# Reading a minibinder's interface with a DUF86 protein

The target, a DUF86 domain-containing protein from Acetobacteraceae: MIAQDLVQAAELALSMLNHRPNLLPVALDRLADETDRLLEFEGSPAAPFRDAGKRIANHLIVARAYLRVSPDQVLGALEDCLRQATLVLRLTEVLPLLPPPPLPAAWCTPARPRLAVIQGGRP

The starting binder, 79 residues long: DLYRLLRRLFRRFRDSDGPLSPAEAREIQREIRRELREEAREEGQSVREVVEEEEPGLEALFFKFGLDFEELRREFFEQ

Predicted starting complex, target first:
């Protein structure tokens, strides 16, 4: 599942930072690939999933920019990536498992149109 | 799309062994500004708001490429 793979990639990156820093760039590439899969998910992901993916991508920029410059900045960025990936995982597990509250139709995401998706039909 | 631009710049950064030329730096900054304006339009936000949301990654990218992030901030925060 994308969410589990995303958490595992973030955990791997943190492990490489701590134990095998020479392999950290490879772990960052894997985390980037999993983040791309989340952001390209066509199931019209709810805004929290898309927002979390954008935050992970943003923090990956920080980690790569400070690679070999500031281990503290890399660590903080990767901890933020893991936090966001964990949020994604919880959202995928909690929503299907909760008793359905009497959700208003708006909570079932009537897809308030952002028009960019409708306009182009492009991913 | 701001995400796709940042993704493309990541790949270029990873694959590049040398510093950006001045022409490349100008081109990248034009692309970033264009995408910020498009993202702001699509999200119904000001460009300032988009920059604030993306600031950690934008600042880090500008730092890595030797670009002036404060100039970018002044451009969108003063006007």
């Amino acid at each position: 599942m994308i969410a589990q793979d995303l958490v595992q990639a973030a955990e791997l990156a943190l492990s490489m930072l701590n134990h095998r820093p020479n392999l950290l760039p490879v772990a960052l590439d894997r985390l980037a690939d999993e983040t791309d899969r989340l952001l390209e998910f066509e199931g019209s992901p709810a805004a929290p999933f898309r927002d979390a993916g954008k935050r992970i991508a943003n923090h990956l920029i920080v980690a790569r920019a400070y690679l070999r410059v500031s281990p503290d900045q890399v660590l903080g960025a990767l901890e933020d990536c893991l936090r966001q990936a964990t949020l994604v995982l919880r959202l995928t597990e909690v929503l299907p498992l909760l008793p359905p509250p009497p959700l208003p139709a708006a909570w079932c995401t009537p897809a308030r149109p952002r028009l960019a998706v409708i306009q182009g039909g492009r991913p | 799309d701001l995400y796709r631009l940042l993704r493309r710049l990541f790949r270029r950064f990873r694959d590049s062994d040398g510093p950006l030329s001045p022409a490349e730096a100008r081109e990248i900054q034009r692309e970033i500004r264009r995408e910020l304006r498009e993202e702001a339009r699509e999200e119904g936000q000001s460009v300032r708001e988009v920059v604030e949301e993306e600031e950690p990654g934008l600042e880090a990218l500008f730092f890595k490429f030797g670009l002036d992030f404060e100039e970018l901030r002044r451009e969108f925060f003063e006007q």

The site is a helical surface of the target. An acidic stretch runs through D29, D33, D36 and E40, while K54 and R64 supply positive charge, and L39, A57, I61, V62 and Y66 offer surfaces for packing. All replacements are made in the three-helix binder. Every structure and binding effect here is computed rather than measured.

## 1. R14H, E39A, E42M

Binder R14 forms a salt bridge with target D29 but lies near the like-charged R64. In helix 2, E39 pairs with target K54, and E42 has no lasting contact. Are these replacements likely to loosen the binder's hold?

Yes, predicted binding is weaker. None of the new residues keeps a contact, so the lost salt bridges are a plausible cause.

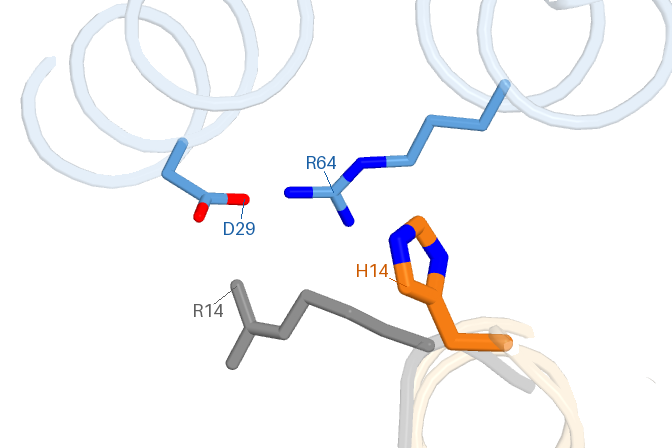
R14H near target D29 and R64, with the old side chain gray, the new one orange and target residues blue. In every panel, a dashed line is a polar contact in that particular model; the text counts only contacts that most of the models share.

## 2. E43P, A60E

Binder E43, in helix 2, pairs with target K54, and A60, in helix 3, rests against target V62 and Y66. Do the replacements help, or are they a liability?

They are a major predicted liability, leaving no reliable bound arrangement. Proline may disrupt the helix, and glutamate may sit badly on a nonpolar patch.

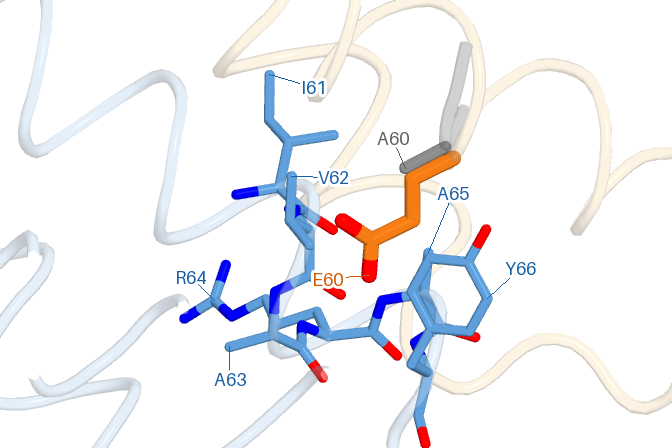
A60E laid onto the earlier design's pose, near target V62, A65 and Y66.

## 3. F10L, S21T

Binder F10, in helix 1, lies against target R64, while loop residue S21 makes no regular contact. What verdict would you give this mutant?

A favourable one: predicted binding rises, and both replacements are kept. L10 fits against target I61, R64 and A65, while T21 stays out of contact. The smaller, nonaromatic leucine probably settles better here, though it is not tried alone.

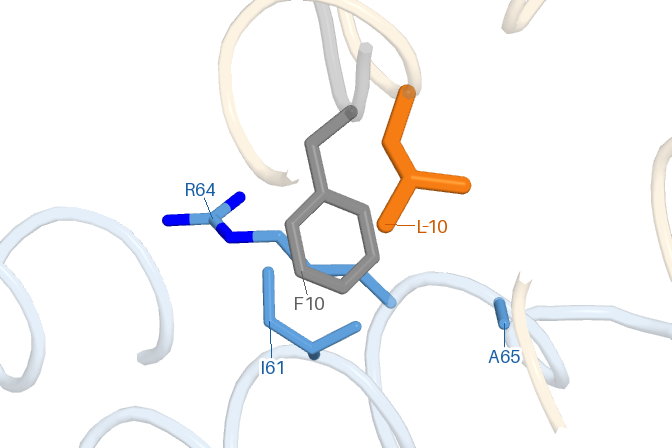
F10L beside target I61, R64 and A65, with the old binder laid onto the new pose.

## 4. E54R, A60P

Binder E54, in helix 3, hydrogen-bonds to target N58, and A60 contacts target V62 and Y66. Where does this mutant stand relative to the best design so far?

Far behind in predicted binding, with no convincing placement on the target. Arginine could be repelled by target K54, and proline could distort helix 3.

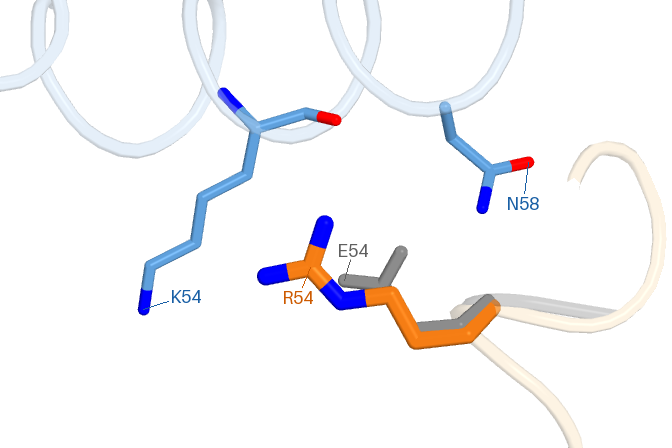
E54R laid onto the earlier design's pose, near target K54 and N58.

## 5. D1S, R14E

In the best design so far, neither D1 at the binder's tip nor R14 in the loop holds a contact. How is binding affected?

Positively, in the prediction, and both replacements carry forward. Neither new residue touches the target consistently, so contacts do not explain the gain. Reversing the charge near target R64 may help.

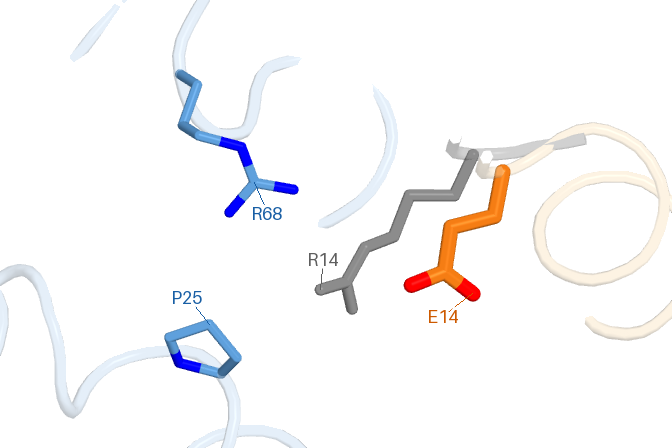
R14E with target P25 and R68.

## 6. Y3F, R26E, E54W

Binder Y3, in helix 1, lies against target L39, A57 and I61. R26, in helix 2, has no stable contact, and E54 hydrogen-bonds to target N58. Would these replacements compromise the hold?

No, it is predicted to tighten, and this mutant becomes the best design so far. F3 keeps the tyrosine's partners and adds target A32, T35 and D36. W54 lies against target K54, A57 and N58, while E26 makes no contact. Binder E14 now pairs with target R64, and R7 gives up its salt bridge to target D36 as R4 packs there.

Dropping the hydroxyl may let the ring at position 3 settle closer, and tryptophan offers a broad packing face. The credit cannot be divided among them.

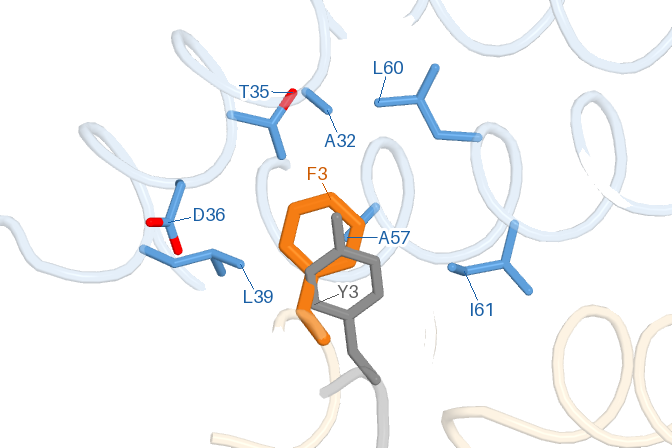
Y3F among target A32, T35, D36, L39, A57 and I61.

## 7. E53H, K64E

In helix 3, binder E53 packs and pairs with target K54, sits near the like-charged D51, and makes a backbone hydrogen bond to N58. Binder K64 touches target A65. Is this change a help or a liability?

A liability: computed binding falls. H53 keeps only the backbone bond, E64 still touches target A65, and binder E39 picks up target K54. Lost contact at position 53 or reversed charge at 64 could contribute, but the cause is unresolved.

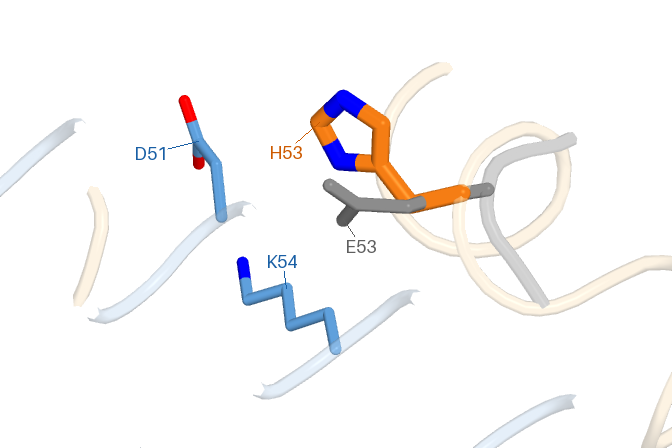
E53H near target D51 and K54.

## 8. D17E, G18E

Binder D17 and G18 sit in a loop with no persistent target contact. What is your verdict?

Neutral: predicted binding is about flat, and neither replacement is kept. The glutamates also stay clear of the target, which probably explains the tolerance.

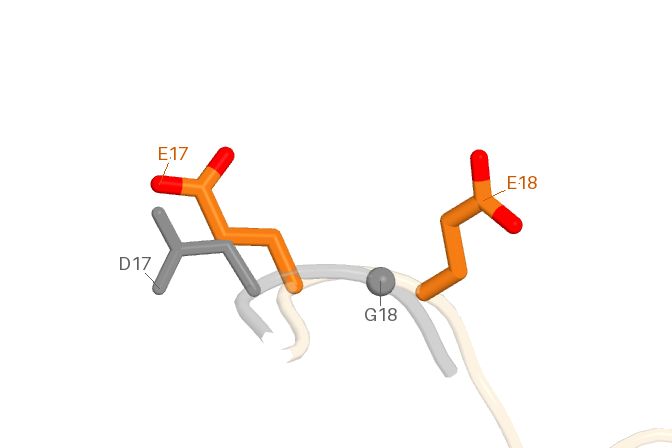
D17E and G18E, with no target residue close enough to draw.

## 9. E53Q, K64F

Binder E53 engages target K54 and N58, and binder K64 touches target A65. Where does this mutant stand?

About level in predicted binding, so the best design so far is unchanged. Q53 hydrogen-bonds to target K54 and keeps the backbone bond to N58. F64 still meets target A65, and binder F63 reaches target V69. A neutral polar partner for the lysine appears sufficient in this pairing.

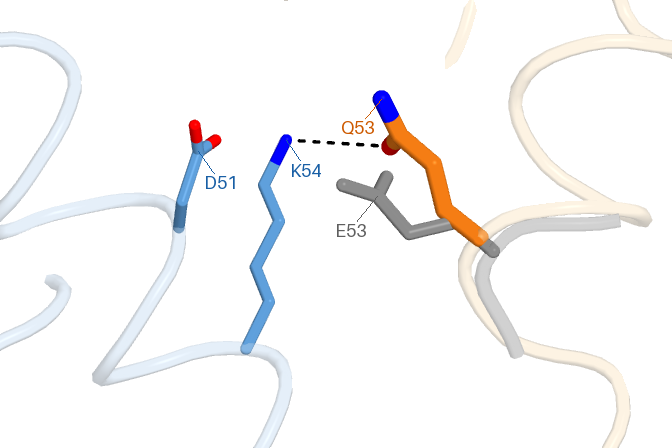
E53Q near target D51 and K54.

## 10. L6M, E14L

Binder L6, in helix 1, rests on target I61, and E14 pairs with target R64. What happens to binding?

Very little, by prediction, and neither is adopted. M6 still covers target I61, while L14 only grazes target R64 and R68. Binder E43 loses its salt bridges to target R50 and K54, but repulsion between binder R11 and target R64 also disappears. These charge pairs seem dispensable here.

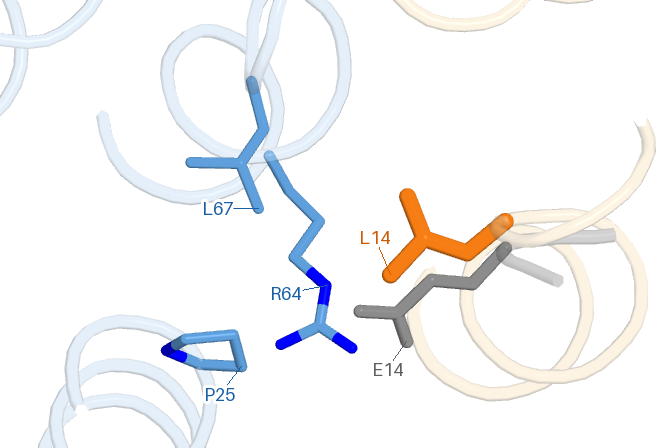
E14L with target P25, R64 and L67.

## 11. F3N, A60R

Binder F3 fills the patch from target A32 to L39, A57 and I61, while A60 meets target V62 and Y66. Is the hold likely to suffer?

Yes, it is predicted to weaken. N3 hydrogen-bonds to target D36 but packs only on L39. R60 keeps alanine's partners and adds target A65, and several salt bridges shift. Losing the ring's broad coverage is the likelier cause, although arginine may contribute.

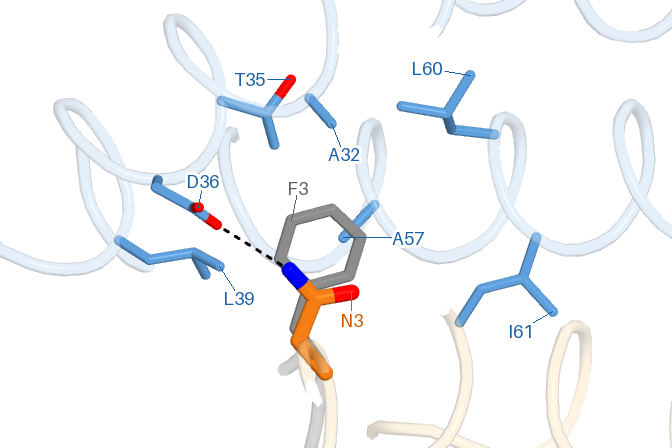
F3N among target A32, T35, D36, L39, A57 and I61.

## 12. E53D, L61F

Binder E53 contacts target K54 and N58, while binder L61, in helix 3, just brushes target A65. Is this an improvement or a liability?

Neither: modelled binding is about the same, and the mutant is set aside. D53 keeps the salt bridge and backbone bond, and F61 only skims target I61 and A65. Binder W54 gains target I61, while L10 loses A65 and E43 loses K54. These small exchanges may cancel.

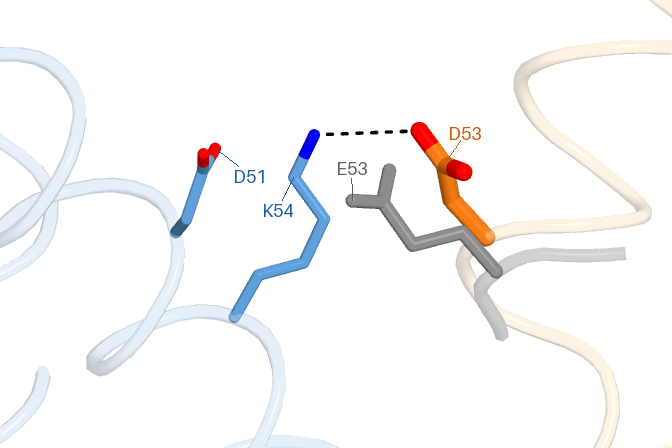
E53D near target D51 and K54.

## 13. L10V, L61D

Binder L10 nestles against target I61, R64 and A65, and binder L61 lightly touches target A65. What verdict does this pair earn?

Strongly unfavourable: predicted binding drops sharply, and no dependable complex emerges. Valine is shorter and less suited to helices than leucine. Aspartate may put a charge where the binder's own fold needs a hydrophobic residue. Either could be responsible.

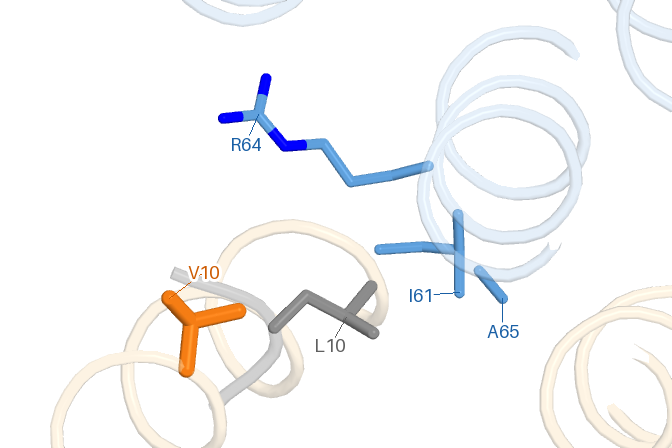
L10V laid onto the earlier design's pose, beside target I61, R64 and A65.

## 14. R48Q, E53Q, K64F

Binder R48, in helix 3, has no sustained contact. E53 engages target K54 and N58, and K64 meets target A65. How does this mutant compare with the best design so far?

It is roughly level in predicted binding and is not kept. The new contacts match mutant 9, and Q48 adds none. Since only R48Q separates the two, that replacement appears neutral.

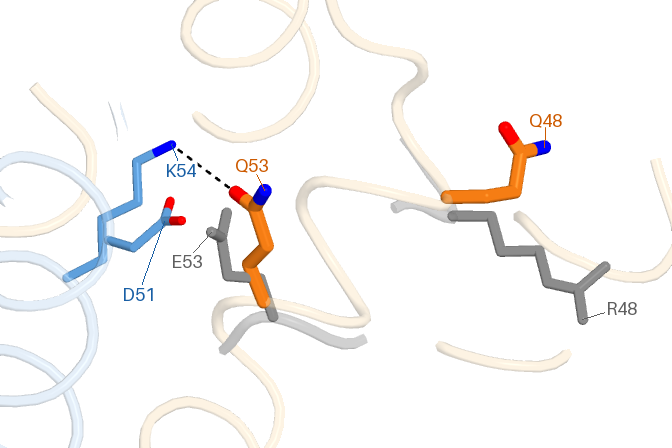
E53Q and R48Q, with target D51 and K54.

## 15. R4N, E55Q

Binder R4, in helix 1, packs on target D36 and forms salt bridges with D36 and E40. E55, in helix 3, grazes target N58. How does binding respond?

It hardly moves in the prediction, so both original residues stay. N4 hydrogen-bonds to target D36, Q55 still grazes N58, and binder A60 slips off target Y66. A neutral hydrogen bond seems adequate at position 4.

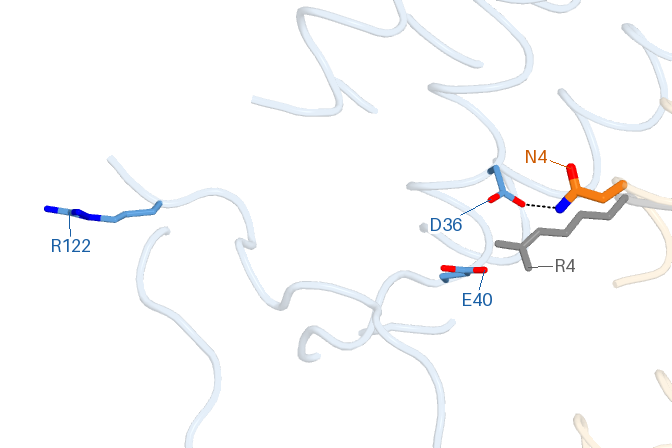
R4N with target D36, E40 and R122.

## 16. L6M, R7Q

Binder L6 covers target I61, while its neighbour R7 rests on target A32 and pairs with D33. Would the replacements weaken the hold?

Probably not: predicted binding stays about the same, and neither carries forward. M6 and Q7 preserve the packing, and binder F3 gains target L60. The salt bridge to target D33 goes, as do binder E43's link to R50 and A60's to Y66. Packing may matter more than charge at position 7.

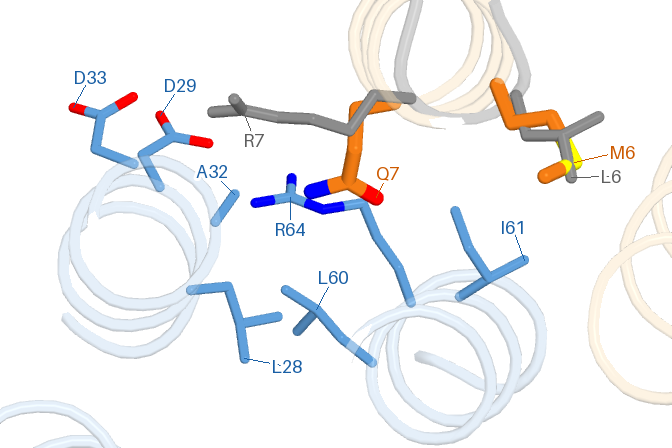
R7Q and L6M near target A32, D33, L60 and I61.

## 17. R11H, E14Q

Binder R11, in helix 1, pairs with target D29 but lies near the like-charged R64, which pairs with binder E14. Do these replacements help or hurt?

Neither, by prediction, and they are not retained. H11 only brushes target R64, Q14 hydrogen-bonds to it, and binder A60 loses target Y66. Relief from repulsion may offset the lost salt bridges.

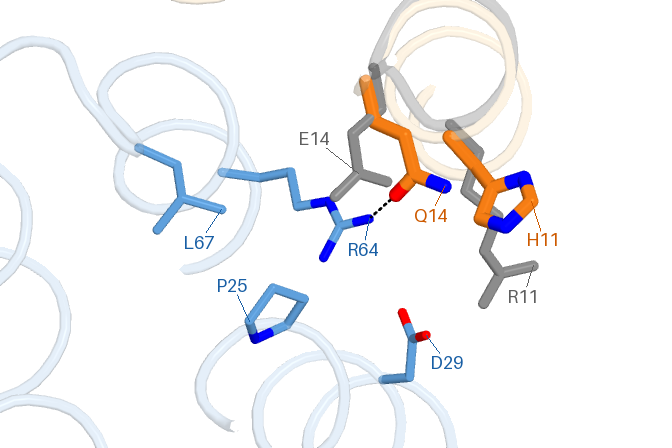
E14Q and R11H with target P25, D29, R64 and L67.

## 18. L6I, W54V

Binder L6 rests on target I61, and W54 spreads across target K54, A57 and N58. What is your verdict on this mutant?

Strongly unfavourable: predicted binding falls a long way. I6 still meets target I61, but V54 scarcely reaches N58. Binder F3 shifts toward target N58 and away from A32, T35 and D36. Valine offers neither tryptophan's surface nor glutamate's side-chain hydrogen bonding, though isoleucine's branching may also disturb the fit.

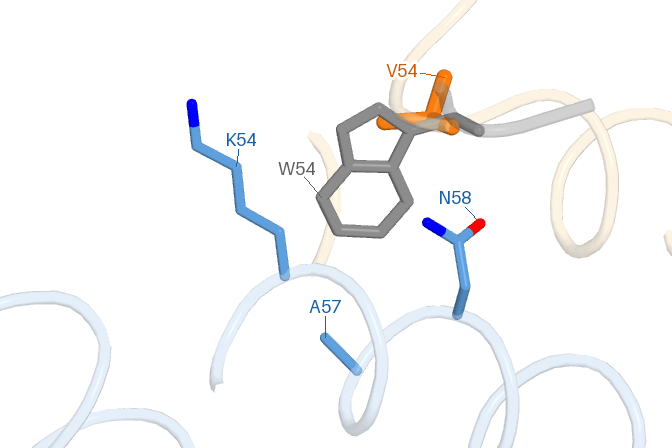
W54V beside target K54, A57 and N58.

## The best design and what the target favors

Mutant 6 is the best overall, with a confidently modelled interface and far better predicted binding than the start. It carries D1S, Y3F, F10L, R14E, S21T, R26E and E54W.

Its sequence: SLFRLLRRLLRRFEDSDGPLTPAEAEEIQREIRRELREEAREEGQSVREVVEEWEPGLEALFFKFGLDFEELRREFFEQ

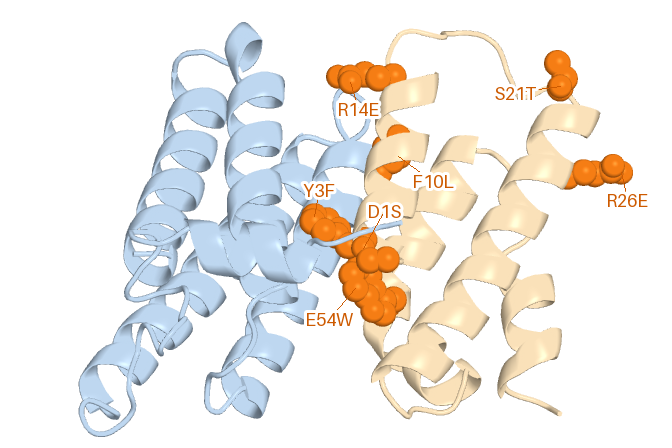
The final complex, with the target pale blue, the binder pale orange and side chains that differ from the start as orange spheres.

The predictions favor a nonpolar centre around target A57 and I61, covered by phenylalanine at binder position 3, leucine or methionine at 6, leucine at 10 and tryptophan at 54. Binder positions 53 and 57 make backbone hydrogen bonds to target N58, while A60 and F63 extend the packing to target Y66. An acid or glutamine at binder position 53 suits target K54.

The charged rim looks more forgiving. Arginines at binder positions 4, 7 and 11 complement the target's acidic stretch, and E14 complements target R64, but each can give way with little predicted cost in the combinations tried.

Because replacements come in groups, the cautions are inferences. The predictions argue against shrinking binder positions 3, 10 or 54 to asparagine or valine, putting proline at helical positions 43 or 60, and placing charge at 60 or 61.